Researcher: The binder covers a largely helical surface of a GST C-terminal domain-containing protein from Hymenolepididae, where exposed hydrophobic side chains lie among charged ones.

The target sequence is: MNSKDLQLLKMGEEQAYLIPKSDYELALQLQYLEWKDKFLSQQGDKKSQRILLNQLSEDMISKTFLSGCNLRVIDLVIAEIIQEHVQNLSFDEKESLHGLLRWYSTVQKHQPCLVAIPFQRTKIY

The starting minibinder, 91 residues long, is: SESMEEQRERNEEEMRRELRKLREMIIQYGEDAIKLLKKKEEEGASEEEIEEIRRLAVKNLREMLRNVKRHPKYFSEEDQRIIERLIREIQ

Folding the sequences together gives this model.
């Protein structure tokens, strides 16, 4: 069995895990949709949006994905909403948002159409 | 301004839309698995390889079916029947 066959079969496993597995998990994911609504409502208020990104980053220090140990549809939704902000972070902002960026990078590896975090080759910029 | 109930309903509808996209991916996965099996049969792949691909595809579709059944508010009985049909076609 070649690597393309294995990738197709692995995609099926990942797709199966995107579905919430309990009412508790679904409720948690709906809480992140409330976070999304707050974030989008602060468009044009960079300070308020940054506070929300900091809160999300702190949430993600202790978890691999938003719902816990497994990638779920909510990870894809939230990553898509914030990808433009992630692209525009300064070096210092990247240092302060390490939980968020670690999570985003993990999700981006599963969905490469998301914007990658820009590589910082030098800190003299 | 929007009430708490209206916000909850909007968020539930948004989740429903996202899960519907996932339904389409599940169907595509099943169809792609059927195509892979047909291709391997045409290439003369061993019985062991064909059975391993079949086993893994059915395992994944059964897990998807189990998950779909957990959320009748978001997935219909037709969604279940579609996945069951894909499993039967692979077996």
């Amino acid at each position: 069995m070649n690597s393309k066959d294995l990738q197709l079969l692995k995609m099926g496993e990942e797709q199966a895990y995107l579905i919430p597995k309990s009412d508790y998990e679904l409720a948690l994911q709906l809480q992140y949709l409330e976070w999304k609504d707050k974030f989008l409502s602060q468009q044009g208020d960079k300070k308020s949006q940054r506070i929300l990104l900091n809160q999300l980053s702190e949430d993600m220090i202790s978890k691999t994905f938003l719902s816990g140990c497994n990638l779920r549809v909510i990870d894809l939704v939230i990553a898509e909403i914030i990808q433009e902000h992630v692209q525009n972070l300064s070096f210092d902002e990247k240092e302060s948002l390490h939980g968020l960026l670690r999570w985003y990078s993990t999700v981006q590896k599963h969905q490469p159409c998301l914007v990658a975090i820009p590589f910082q080759r030098t800190k003299i910029y | 301004s929007e009430s708490m109930e209206e916000q909850r309903e909007r968020n539930e509808e948004e989740m429903r839309r996202e899960l519907r996209k996932l339904r389409e991916m599940i169907i595509q996965y099943g169809e792609d698995a059927i195509k892979l099996l047909k291709k391997k049969e045409e290439e003369g792949a061993s019985e062991e390889e064909i059975e391993e691909i079949r086993r893994l595809a059915v395992k994944n579709l059964r897990e998807m079916l189990r998950n779909v059944k957990r959320h009748p508010k978001y997935f219909s009985e037709e969604d279940q029947r579609i996945i069951e049909r894909l499993i039967r076609e692979i077996q």

How do they meet?

Modeller: The binder's first two helices and the following loop cover the target from Met1 to Asp37, along with Val73 and Val77. All structures and binding effects here are computed, not measured. Each round edits the baseline, the best design so far. Edited residues are always the binder's, and the residues they touch are the target's.

Researcher: The first round changes alanine 33 to valine, beside Leu8, and methionine 64 to alanine, where methionine lies against Gly12, Gln15 and Ala16. Does the variant match, exceed or fall short of the starting design?

Modeller: It exceeds it in predicted binding and becomes the baseline. Val33 still only brushes Leu8, Ala64 touches just Ala16, and binder Glu63 gains Tyr17. A smaller side chain at 64 may let the helices settle together, though either edit could be responsible.

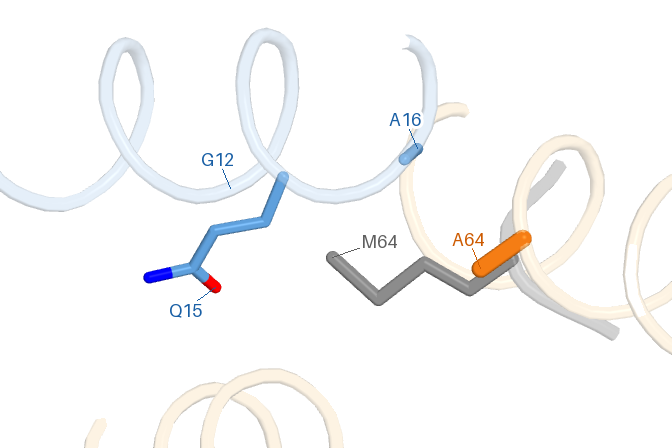
Methionine 64 to alanine near target Gly12, Gln15 and Ala16, with the old side chain gray, the new one orange and target residues blue. Dashes in these pictures mark polar contacts in a single prediction; the text counts only contacts that most of the models share.

Researcher: Could leucine 22 to phenylalanine, with tyrosine 74 to methionine, cost some grip? Leu22 sits against Gln15, Leu18 and Ile19, and Tyr74, in the loop, against Leu26.

Modeller: Yes, the predicted grip loosens, so the baseline stays. Phe22 keeps Leu18 but trades Gln15 and Ile19 for Val73 and Leu76, while Met74 still meets Leu26. The ring may fit poorly at 22, or be missed at 74.

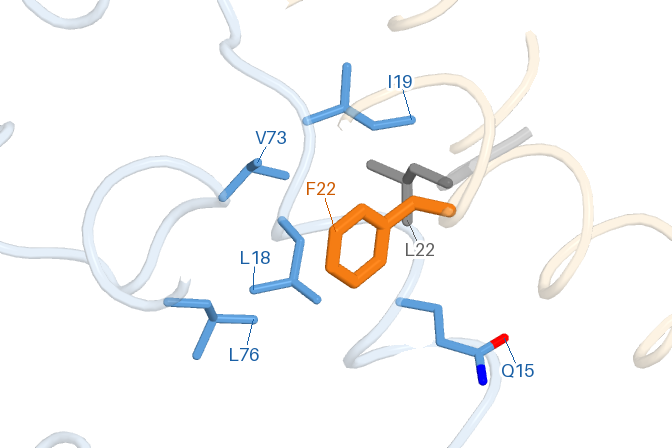
Leucine 22 to phenylalanine near target Gln15, Leu18, Ile19, Val73 and Leu76.

Researcher: Is leucine 22 to aspartate, with glutamate 63 to methionine, a downgrade? Leu22 has those same partners, and Glu63 touches Ala16 and Tyr17 and forms a salt bridge with Lys21.

Modeller: Yes, a large predicted downgrade, with no reliable binding arrangement. Putting a charge against hydrophobic residues is probably costly, as is giving up the salt bridge.

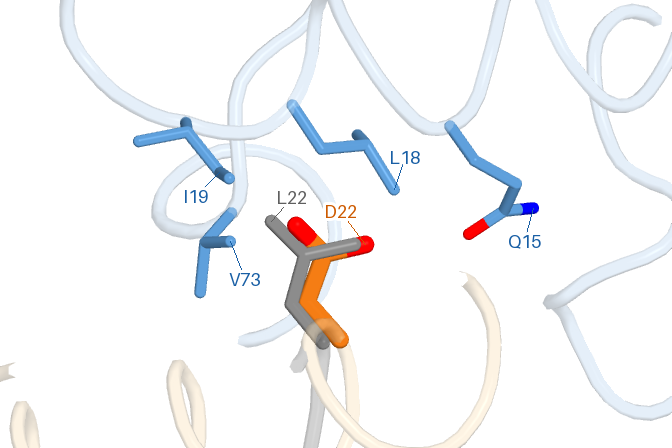
Leucine 22 to aspartate near target Gln15, Leu18, Ile19 and Val73.

Researcher: How does leucine 19 to glutamate, with phenylalanine 75 to isoleucine, compare? Leu19 grazes Pro20 and Val73, and Phe75 grazes Ile19.

Modeller: It falls far short in the prediction, and its placement is uncertain. Such light contacts explain little, but glutamate may be unwelcome in these nonpolar surroundings.

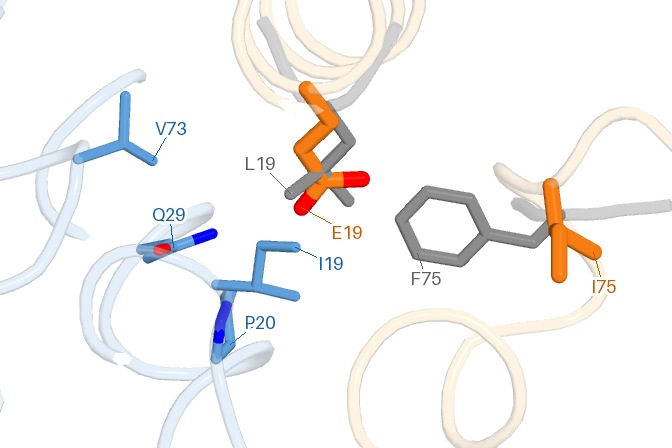
Leucine 19 to glutamate and phenylalanine 75 to isoleucine near target Ile19, Pro20, Gln29 and Val73.

Researcher: Could glutamate 14 to tryptophan and alanine 57 to valine weaken the hold? Glu14 rests on Leu33 and pairs with Lys36, though like-charged Asp37 is close. Ala57 just reaches Leu9.

Modeller: Yes, the modelled hold weakens sharply. Trp14 touches Lys36 without the salt bridge and loses Leu33. Val57 adds no contact, and binder Asn60 loses its hydrogen bond to the Leu9 backbone. These polar losses probably outweigh any relief from repulsion.

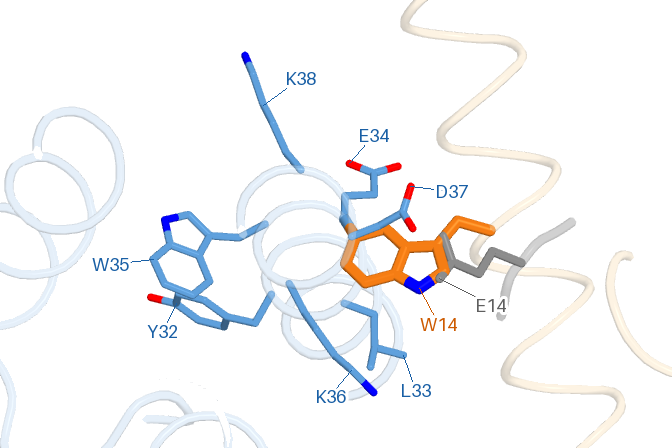
Glutamate 14 to tryptophan near target Leu33, Lys36 and Asp37.

Researcher: Take leucine 22 to serine, aspartate 32 to asparagine, valine 33 to isoleucine and glutamate 63 to tyrosine. Leu22 and Glu63 sit as before, while Asp32 and, faintly, Val33 touch Leu8. Is that a step down?

Modeller: Yes, a steep one by prediction. Asn32 and Ile33 both contact Leu8, but Ser22 hardly reaches its neighbours, and Tyr63 keeps Ala16 and Tyr17 without the Lys21 salt bridge. An underfilled hydrophobic site and a lost charge pair are plausible causes.

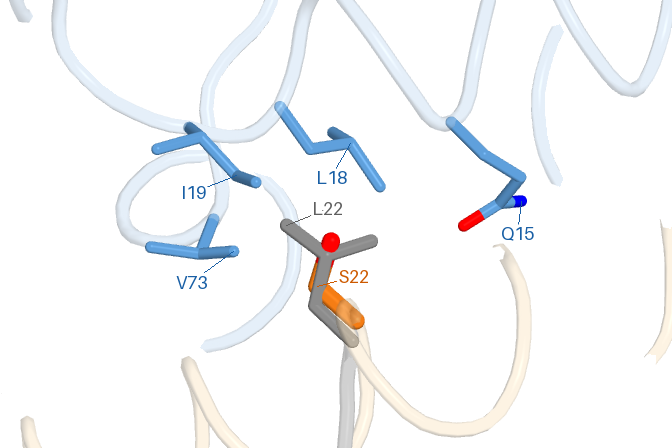
Leucine 22 to serine near target Gln15, Leu18, Ile19 and Val73.

Researcher: What about glutamate 12 to aspartate, leucine 36 to methionine, glutamate 49 to glutamine and alanine 64 to leucine? The old residues touch Leu30, Asp5, Met1 and Ala16 respectively, with Glu49 also near like-charged Asp5.

Modeller: Predicted binding falls well below the baseline. Met36 adds Leu8 and Leu9, and Leu64 adds Gln15, but Asp12 loses Leu30 and Gln49 scarcely meets Met1. Bulk at 64 may push the helices apart, since binder Glu63 also loses Tyr17.

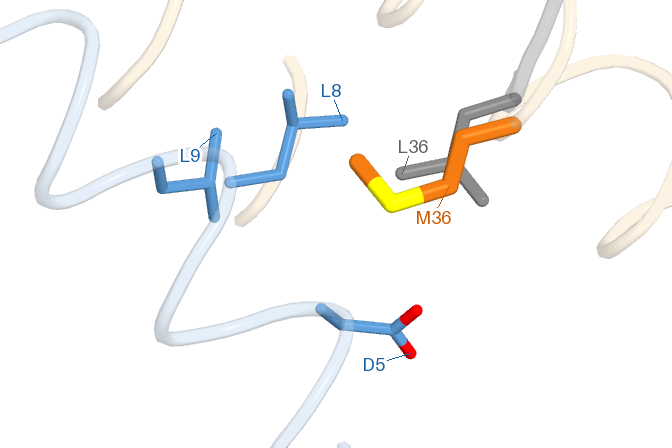
Leucine 36 to methionine near target Asp5, Leu8 and Leu9.

Researcher: Could leucine 19 to arginine, lysine 40 to alanine, glutamate 49 to aspartate and glutamate 63 to asparagine cost grip? Leu19 skims Pro20 and Val73, Glu49 touches Met1, and Lys40 and Glu63 pair with Asp5 and Lys21 respectively.

Modeller: Yes, the predicted grip loosens greatly, leaving no dependable complex. Removing both salt bridges while putting a charge at 19 probably asks too much.

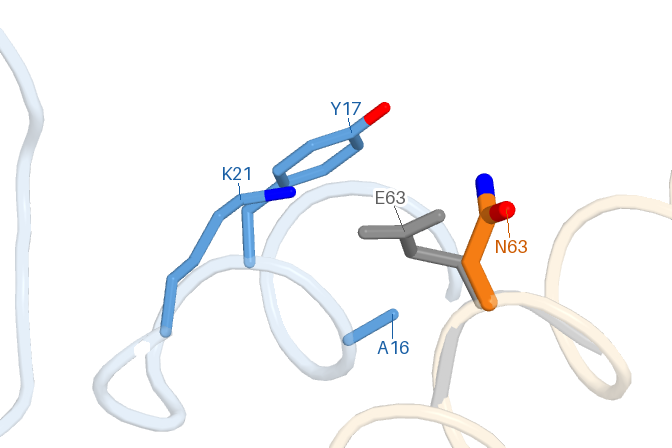
Glutamate 63 to asparagine, with the variant laid onto the earlier design's pose, near target Ala16, Tyr17 and Lys21.

Researcher: Should asparagine 11 to lysine, with asparagine 60 to methionine, count as a downgrade? Asn11 touches Leu33. Asn60 lies on Gly12 and Glu13 and hydrogen-bonds to the Leu9 backbone.

Modeller: Yes, a severe predicted downgrade, without a clear docking position. Methionine cannot replace that hydrogen bond, which makes position 60 the likelier culprit, though the edits are not separated.

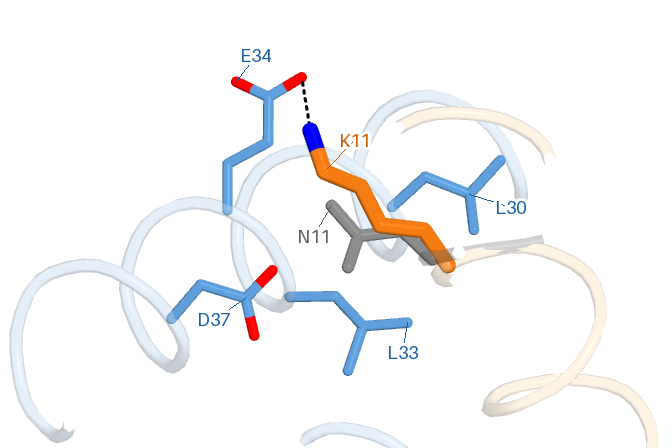
Asparagine 11 to lysine near target Leu30, Leu33, Glu34 and Asp37.

Researcher: Consider glutamate 12 to serine, glutamate 18 to aspartate, leucine 22 to phenylalanine and glutamate 52 to lysine. The glutamates touch Leu30, Val77 and Met1 respectively, and Leu22 covers Gln15, Leu18 and Ile19. Where does this variant stand?

Modeller: Far below the baseline in predicted binding, with no trustworthy placement. Glutamate's carbon stem can pack against nonpolar groups, so shortening it at 12 and 18 may compound a poor fit at 22.

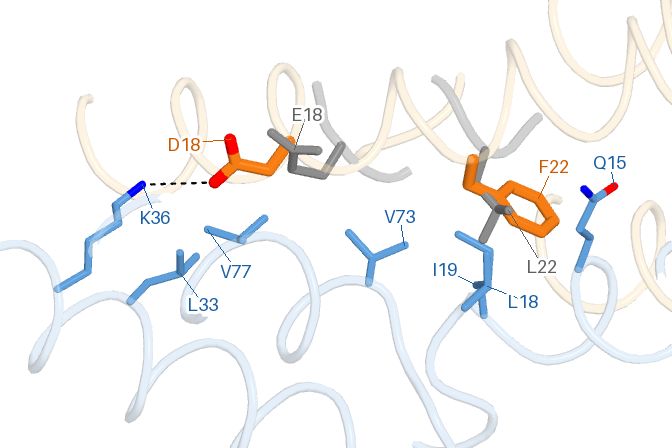
Leucine 22 to phenylalanine and glutamate 18 to aspartate near target Gln15, Leu18, Ile19 and Val77.

Researcher: Could methionine 25 to leucine and histidine 71 to tryptophan loosen the grip? Met25 touches Gln15. His71, in the loop, rests on Pro20 and Ser22 and hydrogen-bonds to Asp23 and the Pro20 backbone.

Modeller: No, the predicted grip tightens, and both edits enter the baseline. Trp71 gives up the Asp23 hydrogen bond but keeps the backbone one, and spreads over Pro20, Ser22, Asp23 and Leu26. Binder Arg70 gains a hydrogen bond to the Lys21 backbone. Leu25 only brushes Gln15, so the broader ring is the likelier contributor.

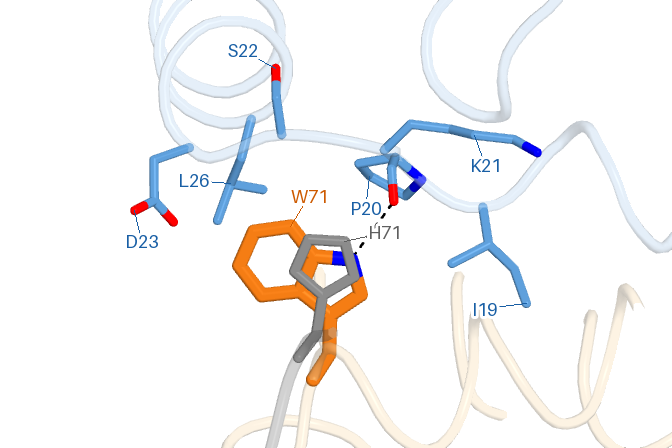
Histidine 71 to tryptophan near target Pro20, Ser22, Asp23 and Leu26.

Researcher: Is isoleucine 26 to valine, with tyrosine 74 to glutamine, a step backward? Ile26 lightly touches Gln15 and Ile19, and Tyr74 covers Leu26.

Modeller: Yes, a big one in the prediction, and the binder has no settled position. Polar glutamine is probably poor cover for the target's Leu26, and the shorter valine may leave a gap.

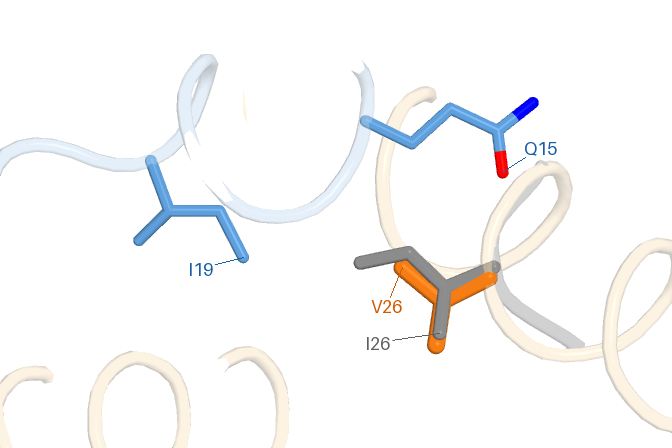
Isoleucine 26 to valine near target Gln15 and Ile19.

Researcher: How does arginine 23 to lysine, with leucine 56 to isoleucine, compare? Arg23 has no consistent target contact, and Leu56 touches Leu9.

Modeller: It roughly retains the predicted binding, and neither edit is kept. Lys23 stays clear of the target and Ile56 still meets Leu9, as might be expected when the chemistry changes so little.

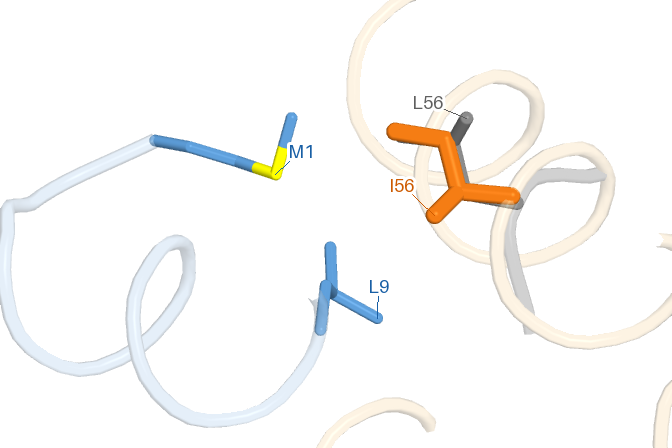
Leucine 56 to isoleucine near target Met1 and Leu9.

Researcher: Could asparagine 11 to arginine, again with leucine 56 to isoleucine, cost grip? The old residues touch Leu33 and Leu9 respectively.

Modeller: No, the predicted grip stays about the same, and so does the baseline. Ile56 keeps Leu9, while Arg11 adds Glu34 without forming a salt bridge. A positive charge seems tolerable here, pointing further toward position 60 in the earlier lysine variant.

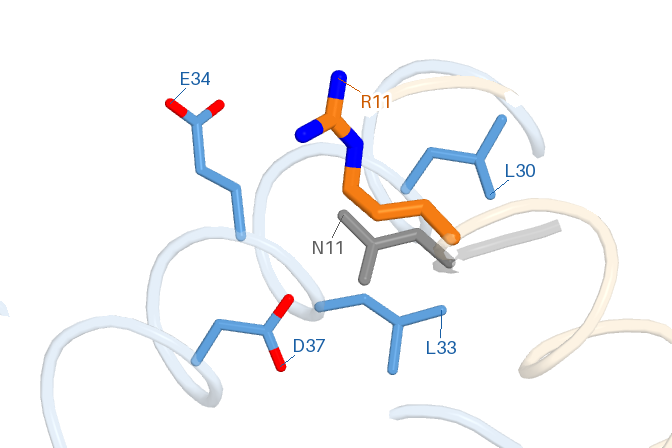
Asparagine 11 to arginine near target Leu30, Leu33, Glu34 and Asp37.

Researcher: Take asparagine 11 to arginine, aspartate 32 to methionine, asparagine 67 to glycine and tyrosine 74 to phenylalanine. Asn11 touches Leu33, Asp32 touches Leu8 and Tyr74 touches Leu26. Asn67 meets Ile19 and hydrogen-bonds to the Ala16 backbone. Is this a downgrade?

Modeller: No, a predicted upgrade, and all four carry forward. Arg11 spans Leu30, Leu33 and Glu34, Met32 covers Leu8 and Met11, and Phe74 keeps Leu26. Gly67 loses the hydrogen bond and only grazes Ile19. Replacing a charge with methionine beside nonpolar residues plausibly helps, but no edit earns the credit alone.

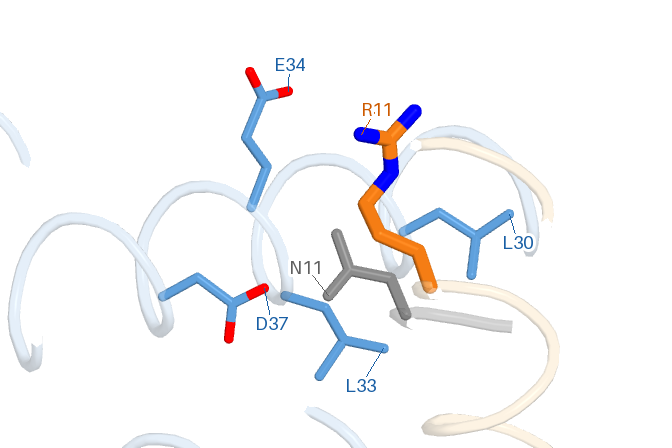
Asparagine 11 to arginine near target Leu30, Leu33, Glu34 and Asp37.

Researcher: What of glutamate 18 to isoleucine, leucine 19 to isoleucine, methionine 32 to valine and phenylalanine 75 to alanine? The old residues touch, in order, Val77, Pro20, Leu8 with Met11, and Ile19.

Modeller: The variant falls far short in predicted binding. Binder Ile18 adds Val73, but binder Ile19 loses Pro20, Val32 loses Met11 and Ala75 makes no lasting contact. Shorter or differently branched side chains probably leave this surface poorly covered.

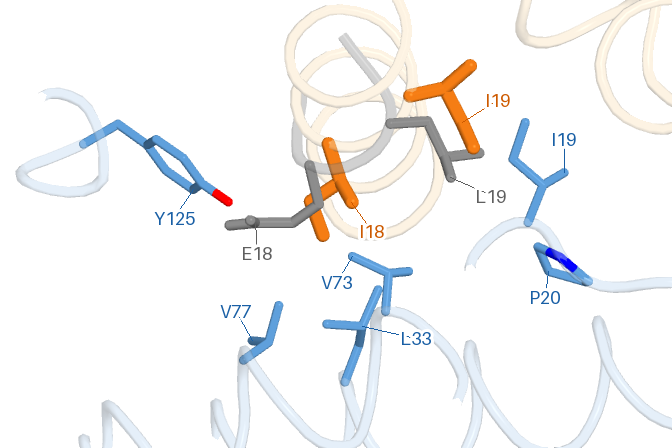
Glutamate 18 to isoleucine and leucine 19 to isoleucine near target Ile19, Pro20, Val73 and Val77.

Researcher: Could methionine 15 to proline, leucine 56 to phenylalanine, alanine 64 to valine and arginine 70 to leucine weaken the hold? Met15 nestles among Leu26, Gln29, Leu30, Leu33 and Val73. Leu56 touches Leu9, Ala64 touches Ala16, and Arg70 pairs with Asp23.

Modeller: Yes, drastically in the prediction, with no credible complex. Proline probably disrupts the helix while vacating a central site, and the Asp23 salt bridge is no longer possible.

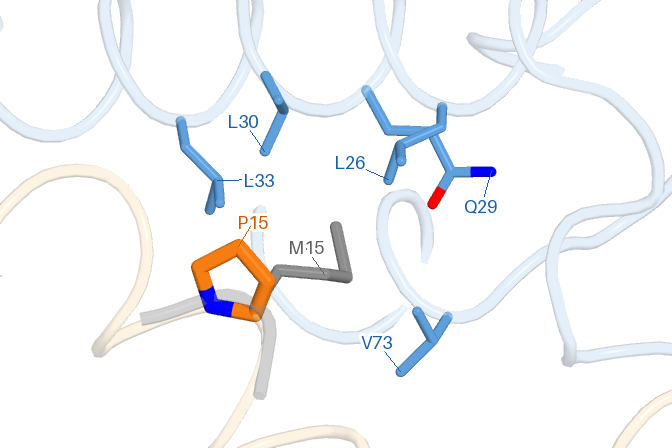
Methionine 15 to proline, with the variant laid onto the earlier design's pose, near target Leu26, Gln29, Leu30, Leu33 and Val73.

Researcher: Which design is best overall?

Modeller: The baseline from round 15, which also carries the edits from rounds 1 and 11. Its interface is confidently modelled, and its predicted binding is far better than the starting design's.

Its sequence is: SESMEEQRERREEEMRRELRKLRELIIQYGEMVIKLLKKKEEEGASEEEIEEIRRLAVKNLREALRGVKRWPKFFSEEDQRIIERLIREIQ

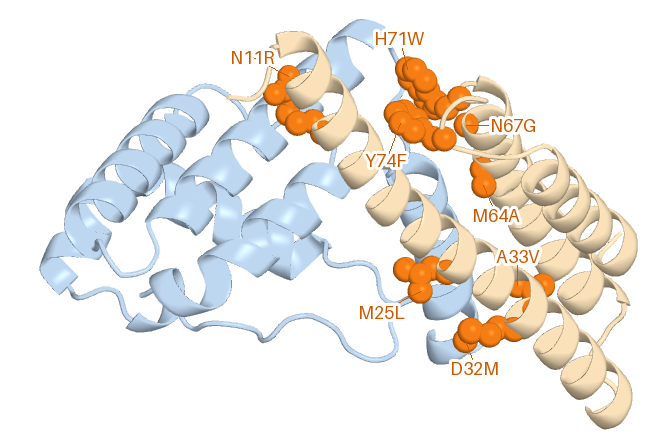
The whole final complex, with the target pale blue, the binder pale orange and side chains that differ from the start as orange spheres.

Researcher: What does this target want from a binder?

Modeller: The predictions favor well-fitted hydrophobic cover, though the grouped edits make each position's share an inference. On the binder's first helix, that means Met15 among the target's Leu26, Leu30 and Leu33, leucines at 19 and 22 against Pro20 and Leu18, and Met32 over Leu8 and Met11. In the loop, they favor aromatic rings at 71, 74 and 75, covering the target's Ile19, Pro20 and Leu26.

On the second helix, they favor a small residue at 64, opposite Ala16, and Asn60 bonding to the Leu9 backbone. Binder Arg10, Glu14, Lys40, Glu63 and Arg70 supply salt bridges to target Asp37, Lys36, Asp5, Lys21 and Asp23 respectively. The predictions disfavor breaking these pairs, placing charged or small polar residues at 19 or 22, shortening the glutamates at 12 and 18, and putting proline within the binding helix.